User: The target is Thioesterase domain-containing protein.

Target sequence: MEKILKFFENDRFADLSNIEVVSISPGKATTTMEVEEMHLNGVGTVHGGALFTLADFTFALAANSHGTVTVAINANISYFKAVSSGVLRAEARELSSGGRIASYTVDIYDEARDLVAVFQGMAYRKREKISDLMDVSD

Starting binder: SSEEEEAEYEAILRRLAERLLELVRRYGFEDEMLGEVVRYVDALRRAIDEGYAKSVPDAEQAAEELEEIFEAMLRELAAAQ

Predicted starting complex, target first:
């Protein structure tokens, strides 16, 4: 679990987006994003791309939580509620996992626990372990 | 050979598409689910094209697992009606 956190620690795009990791456990991850002006579109609501980034990062944490390098092969998002401020919470959970394919959902909630967006991701489980990638340093 | 492997990958993709279309028809969702068939087949194509699936057996296993996930989704849709 600590190796997975370190593997994702250098995700500069998540840092630029102000995404914070709350928890990671097998097949699950929770993150938050405090909405700031940089996240807003031209009409003053959170950009769909920011919501996608939050969900995608949280999906990647959950997908890689088992320690095997696992990469996205498909993703989609549906938007349900416009948000302009506050803290968004993304909760990823594993729906199914085989030897090669795993699927996940990520639900994004606002502070009122209203559903803001739902993300669905499919990932391919590679043979490489995350620990092996971190042990091969430059 | 590279040409033989590409033919095998294309056969796997074609068989997946055919199996998913048959499931859609069997469950009575052919008007609703063609987009999902394309999405699942494209996901496998990405795994092959990006080199994540490094062998024909790996691609075959991925195809079988995608079909299982797809059918589970169809069962849930049918039960919700």
């Amino acid at each position: 679990m600590e190796k997975i956190l370190k593997f994702f620690e250098n995700d500069r795009f998540a840092d630029l987006s102000n995404i914070e990791v709350v928890s990671i456990s097998p097949g699950k991850a929770t993150t938050t994003m405090e909405v700031e002006e940089m996240h807003l579109n031209g009409v003053g609501t959170v950009h769909g791309g920011a919501l996608f980034t939050l969900a995608d990062f949280t999906f990647a944490l959950a997908a890689n939580s088992h320690g095997t390098v696992t990469v996205a092969i498909n993703a989609n998002i549906s938007y349900f509620k416009a948000v302009s401020s506050g803290v968004l919470r993304a909760e990823a959970r594993e729906l199914s996992s085989g030897g090669r394919i795993a699927s996940y959902t990520v639900d994004i909630y606002d502070e009122a626990r209203d559903l803001v967006a739902v993300f669905q991701g499919m990932a391919y489980r590679k043979r490489e372990k995350i620990s092996d990638l971190m042990d091969v340093s430059d | 050979s590279s040409e033989e492997e590409e033919a095998e990958y294309e056969a796997i993709l074609r068989r997946l598409a055919e199996r998913l279309l048959e499931l859609v028809r069997r469950y009575g969702f052919e008007d609703e689910m063609l987009g999902e068939v394309v999405r699942y087949v494209d996901a496998l194509r990405r795994a092959i094209d990006e080199g994540y699936a490094k062998s024909v057996p790996d691609a075959e296993q991925a195809a079988e697992e995608l079909e299982e996930i797809f059918e589970a989704m169809l069962r849930e849709l049918a039960a919700a009606q």

Reply: All structures and binding outcomes here are computed, with no experimental measurement behind them.

User: What does L66M do in the binder's third helix?

Reply: It is predicted to be harmless, with no real gain. L66 rests against target I101, and the longer methionine keeps that contact while also reaching target M122. The extra reach brings no evident benefit, so the starting binder remains the reference.

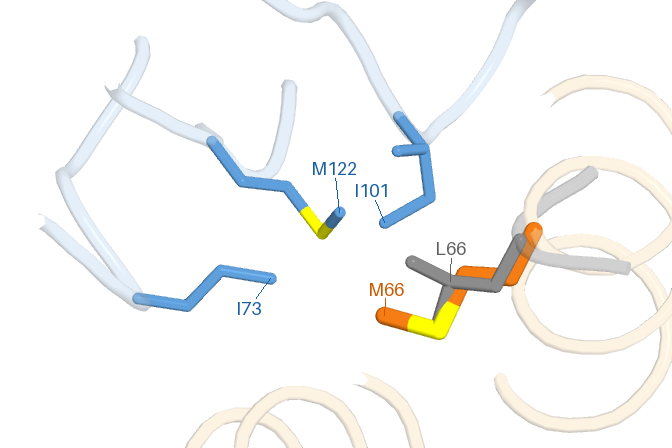
L66M near target I73, I101 and M122, with the old side chain gray, the new one orange and target residues blue. Only one of the repeated predictions is pictured each time, with dashes for its possible hydrogen bonds; the text follows the consensus of the predictions, so the two can differ.

User: What about A72M, further along that helix?

Reply: This edit is expected to enhance affinity. A72 has no steady contact, whereas methionine just reaches target L95 and S96. Binder E65 gains a hydrogen bond to the backbone of target S97, and binder E68 now meets and hydrogen-bonds to the same serine, although binder Y52 loses target K126. The longer side chain may help settle the helix against the target's loop. This candidate becomes the reference.

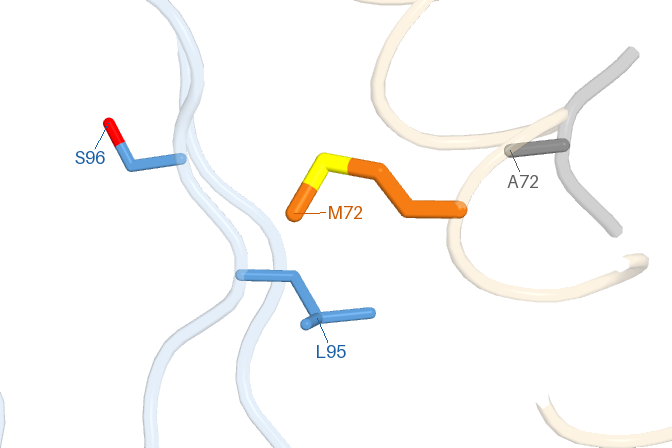
A72M beside target L95 and S96.

User: How do S2T, R46Y and K54E fare together?

Reply: The predicted effect is strongly negative. In the reference, R46 in the second helix lies against target I73, while S2 in the first helix and K54 in a loop have no steady target partner. The candidate cannot be placed reliably on the target, so there are no new contacts to reveal which edit matters. None is kept.

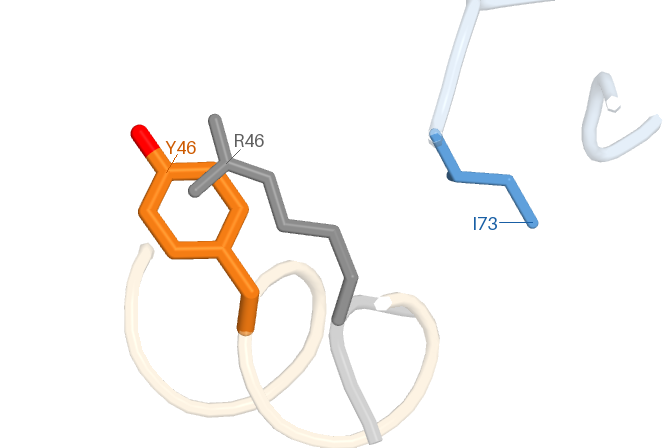
R46Y beside target I73, with the candidate laid onto the reference pose.

User: And Y9F, E50Q and K54E?

Reply: This candidate is expected to be a much weaker binder and is dropped. Binder Y9 in the first helix, E50 in the second and K54 all lack steady target contacts, yet no dependable binding arrangement emerges. K54E is shared with the previous candidate, which casts suspicion on that charge reversal without isolating it.

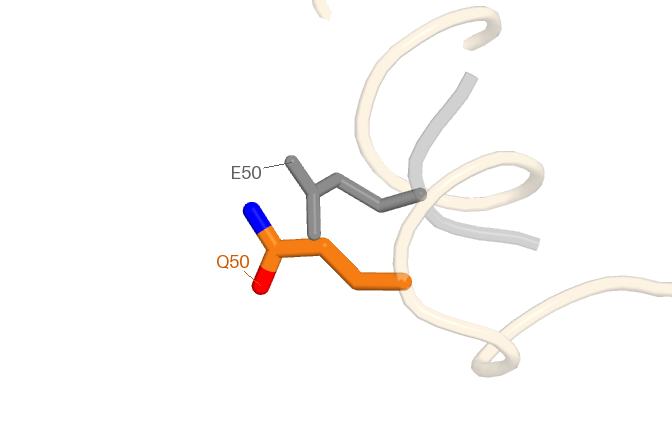
E50Q laid onto the reference pose, with no target residue close enough to draw.

User: What happens with A7V, Y52L and A53P?

Reply: The combination is computed to be highly unfavorable. In the binder's loop, Y52 touches target V71, I73 and Y124, and the smaller leucine loses I73. Proline keeps the contact of A53 with target Y124, and position 7 in the first helix stays off the interface. Binder I69 gains target S103, but binder A47 loses target Y124, and both hydrogen bonds to target S97 disappear. These losses may contribute, though no single edit can be blamed. The reference stands.

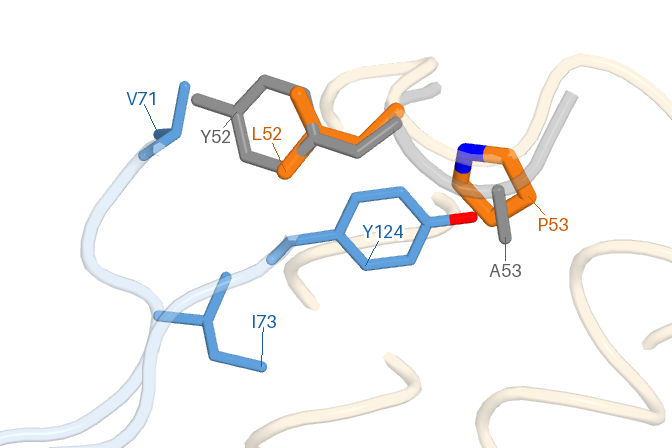
Y52L and A53P with target V71, I73 and Y124.

User: What comes of D42S, R46Y and A53P?

Reply: The predicted effect is positive. Position 42 in the second helix has no steady contact before or after. Y46 takes over the arginine's contact with target I73, and P53 stays against target Y124. Binder M72 now sits more fully on target L95, while binder A47 loosens from target Y124 and binder E65 loses its bond to target S97.

An aromatic ring may suit the nonpolar isoleucine, and proline may stiffen the loop. However, both edits also appear in unfavorable candidates, so the credit belongs to the combination. All three join A72M in the new reference.

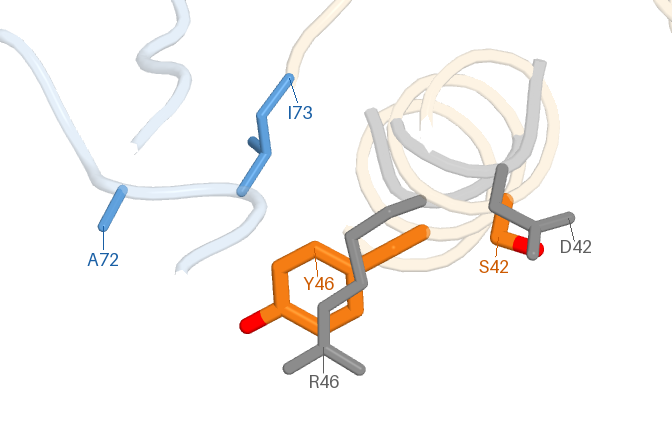
R46Y and D42S near target A72 and I73.

User: How about R19D, Y40H and Y52L?

Reply: Together they are expected to reduce affinity sharply. In the reference, Y40 in the second helix leans on target M122, Y52 covers target V71, I73 and Y124, and R19 in the first helix has no steady contact. The candidate's placement is too uncertain to say what becomes of those interactions, and the edits are discarded.

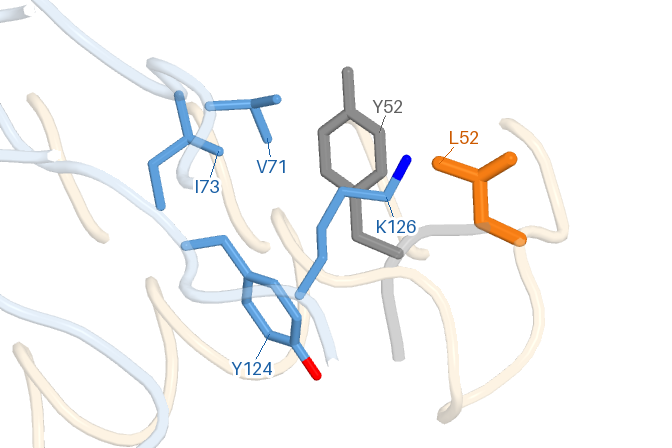
Y52L laid onto the reference pose, near target V71, I73, Y124 and K126.

User: What if Y40H and Y52L come with P57E?

Reply: Predicted affinity is about unchanged. H40 still meets target M122, and L52 keeps target V71 and Y124 while trading I73 for K126. Position 57 in the third helix makes no steady contact either way. Binder E68 loses target S97 and binder I69 loses target L95, without evident net cost. The comparison suggests R19D is the liability in the previous candidate, perhaps through the binder's own fold, though P57E could be compensating here. The reference stays.

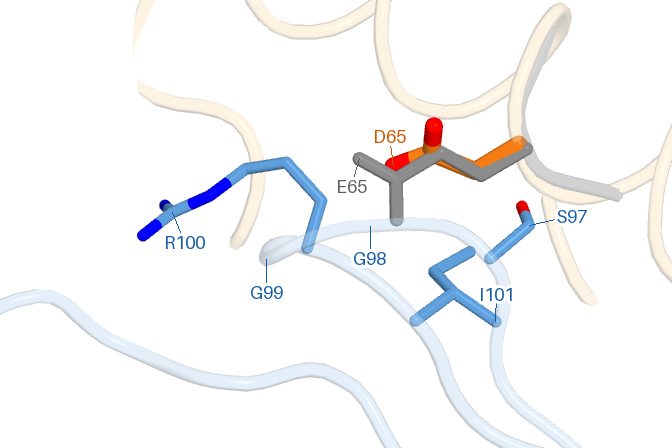
E65D, from a separate candidate, laid onto the reference pose near target S97, G98, G99, R100 and I101.

User: What do A47K, D58E and E65D do?

Reply: This set is predicted to be very harmful and is left behind. Binder A47 in the second helix only grazes target I73 and Y124. In the third helix, D58 forms a salt bridge with target R127, and E65 lies against target G98 and R100 while hydrogen-bonding to the backbone of G99, R100 and I101. Aspartate may be too short to reach that backbone, and lysine may crowd a nonpolar patch, but without a trustworthy pose both ideas are conjecture.

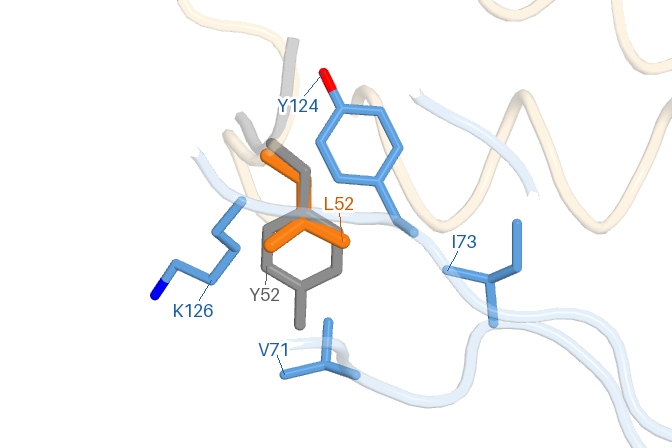
Y52L, from the candidate with P57E, among target V71, I73, Y124 and K126.

User: What is the effect of E18R, M72R and E76A?

Reply: This candidate is expected to be a weaker binder. M72 rests on target L95, whereas arginine only skims target S96. In the same helix, E76 brushes L95 and alanine has no steady contact, while position 18 in the first helix remains off the interface. Binder D58 gains target R100, but binder E68 loses target S97 and binder I69 loses target L95. A charged side chain may suit the leucine poorly, though M72R is not tested alone. The edits are not kept.

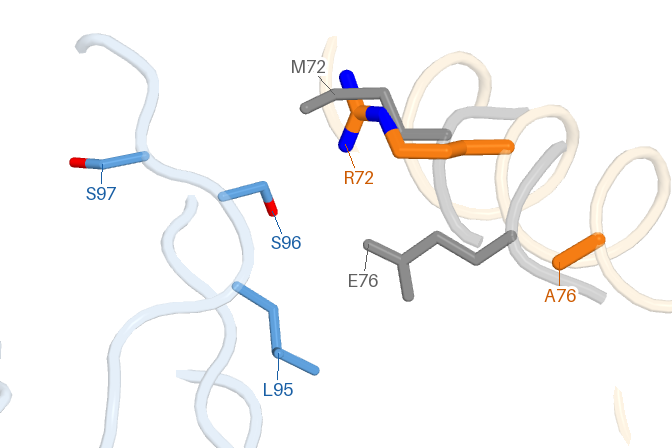
M72R and E76A near target L95, S96 and S97.

User: And R39V on its own?

Reply: It is computed to be strongly unfavorable. From the second helix, R39 hydrogen-bonds to target N74 and lies against both N74 and M122. With valine, the binder adopts a different pose, and V39 meets target S97, I101 and A102 instead. Valine has neither the reach nor the polar tip of arginine, so R39 plausibly helps set the binder's orientation. The reference keeps it.

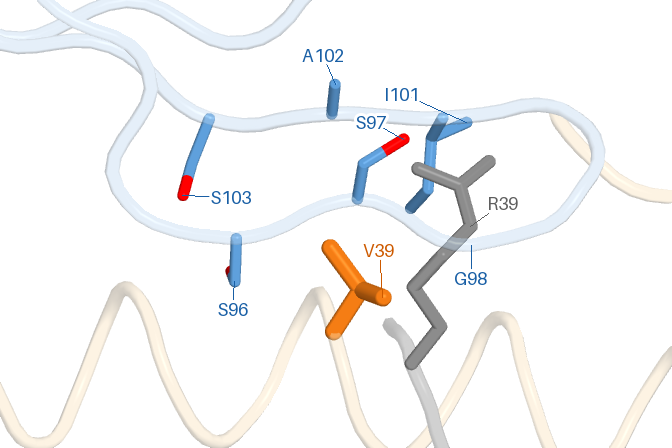
R39V near target S96, S97, G98, I101, A102 and S103, with the old binder laid onto the new pose.

User: How do Y40F, Y52L and M72Q compare with the reference?

Reply: Their predicted effect is neutral. F40 keeps target M122, suggesting that the tyrosine hydroxyl is dispensable. L52 holds target V71 and Y124 but gives up I73. Q72 still lies against target L95, perhaps because glutamine is similar in length to methionine. With nothing gained, the reference is unchanged.

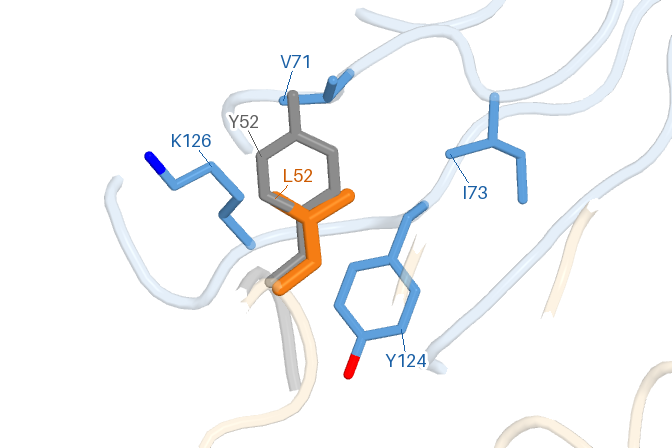
Y52L alongside target V71, I73, Y124 and K126.

User: What does E76A do by itself?

Reply: It is expected to reduce affinity, so E76 stays. Alanine removes a light touch on target L95, binder I69 also loses L95, and binder E68 loses its contact and hydrogen bond with target S97. This edit could therefore account for the setback in the candidate with M72R. The same E68 and I69 losses occur in the neutral candidate with P57E, however, so they do not fully explain the result.

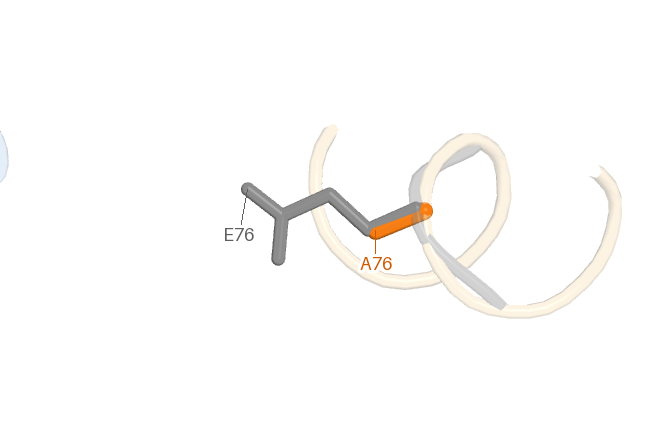
E76A with the old binder laid onto the new pose and no target residue close enough to draw.

User: What about Y46M, Y52V and A62V?

Reply: A much weaker binder is expected. The original residues all cover nonpolar surface: Y46 meets target I73, Y52 spans target V71, I73 and Y124, and A62 in the third helix sits against target I101. Valine might be too short at 52 or too bulky at 62, but the candidate has no reliable placement from which to judge. It is set aside.

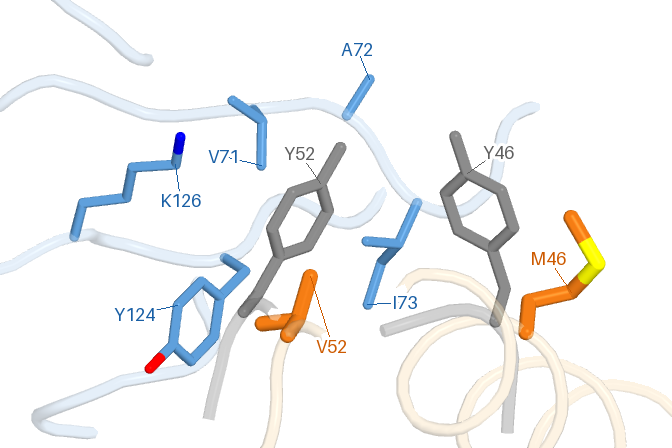
Y52V and Y46M laid onto the reference pose, near target V71, A72, I73, Y124 and K126.

User: How does A17G fare in the first helix?

Reply: It is predicted to be very harmful. Binder A17 has no steady target contact and the candidate has no dependable pose, so contacts offer no explanation. Glycine generally destabilizes helices, and it may weaken the fold that supports the binding face. Alanine is retained.

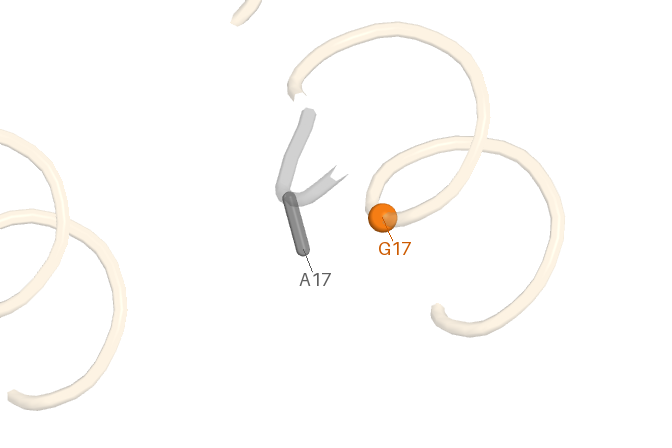
A17G, with no target residue near enough to draw.

User: What happens with A47E, I69Q and M72Y?

Reply: The predicted effect is large and negative. In the reference, I69 in the third helix nestles among target L95, S96, I101 and A102, with M72 on L95 and A47 just reaching target I73 and Y124. Polar replacements at 47 and 69 may suit these largely nonpolar surfaces poorly. The candidate cannot be placed with confidence and the edits are not separated, so the cause remains open. The reference holds.

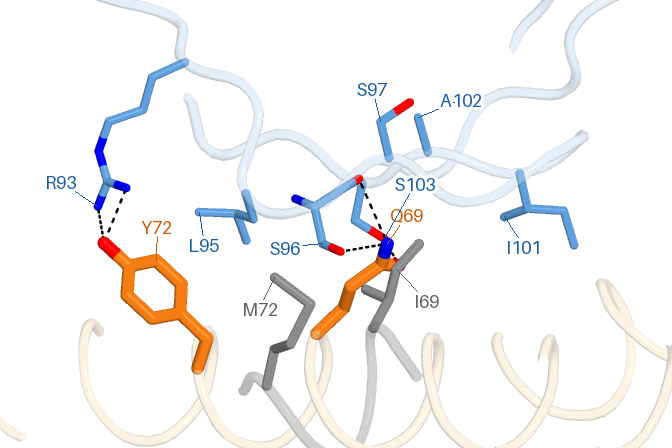
I69Q and M72Y laid onto the reference pose, near target R93, L95, S96, S97, I101, A102 and S103.

User: Which design is best overall?

Reply: The one carrying D42S, R46Y, A53P and A72M is expected to be a much stronger binder than the start, and its interface is predicted with confidence.

Final binder: SSEEEEAEYEAILRRLAERLLELVRRYGFEDEMLGEVVRYVSALRYAIDEGYPKSVPDAEQAAEELEEIFEMMLRELAAAQ

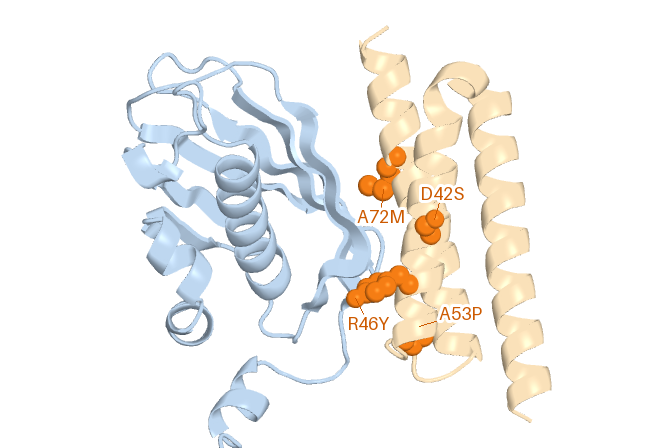
The final complex, with the target pale blue, the binder pale orange and side chains that differ from the start as orange spheres.

User: What does this target want from a binder?

Reply: The predictions favor nonpolar cover over the target's strands, bordered by specific polar contacts. Binder A43, Y46, Y52 and P53 cover the patch formed by target V71, I73 and Y124, and a ring at binder position 40 meets target M122. Binder A62, L66 and I69 gather around target I101, and a long, uncharged side chain at 72 reaches target L95. Histidine or phenylalanine at 40, leucine at 52, methionine at 66 and glutamine at 72 are each tolerated in at least one candidate.

The favored polar contacts pair binder R39 with target N74, binder D58 with target R127, binder E68 with target S97, and binder E65 with the target backbone from G99 to I101. Of these, only R39 is tested alone.

The predictions argue against R39V, E76A and A17G, which shows that residues at or beyond the edge of the interface matter too. With less certainty, because the edits come in groups, they also discourage a charge at 47, a shorter acid at 65, a polar residue at 69, valine at 7, 52 or 62, and charge reversals at 19 or 54.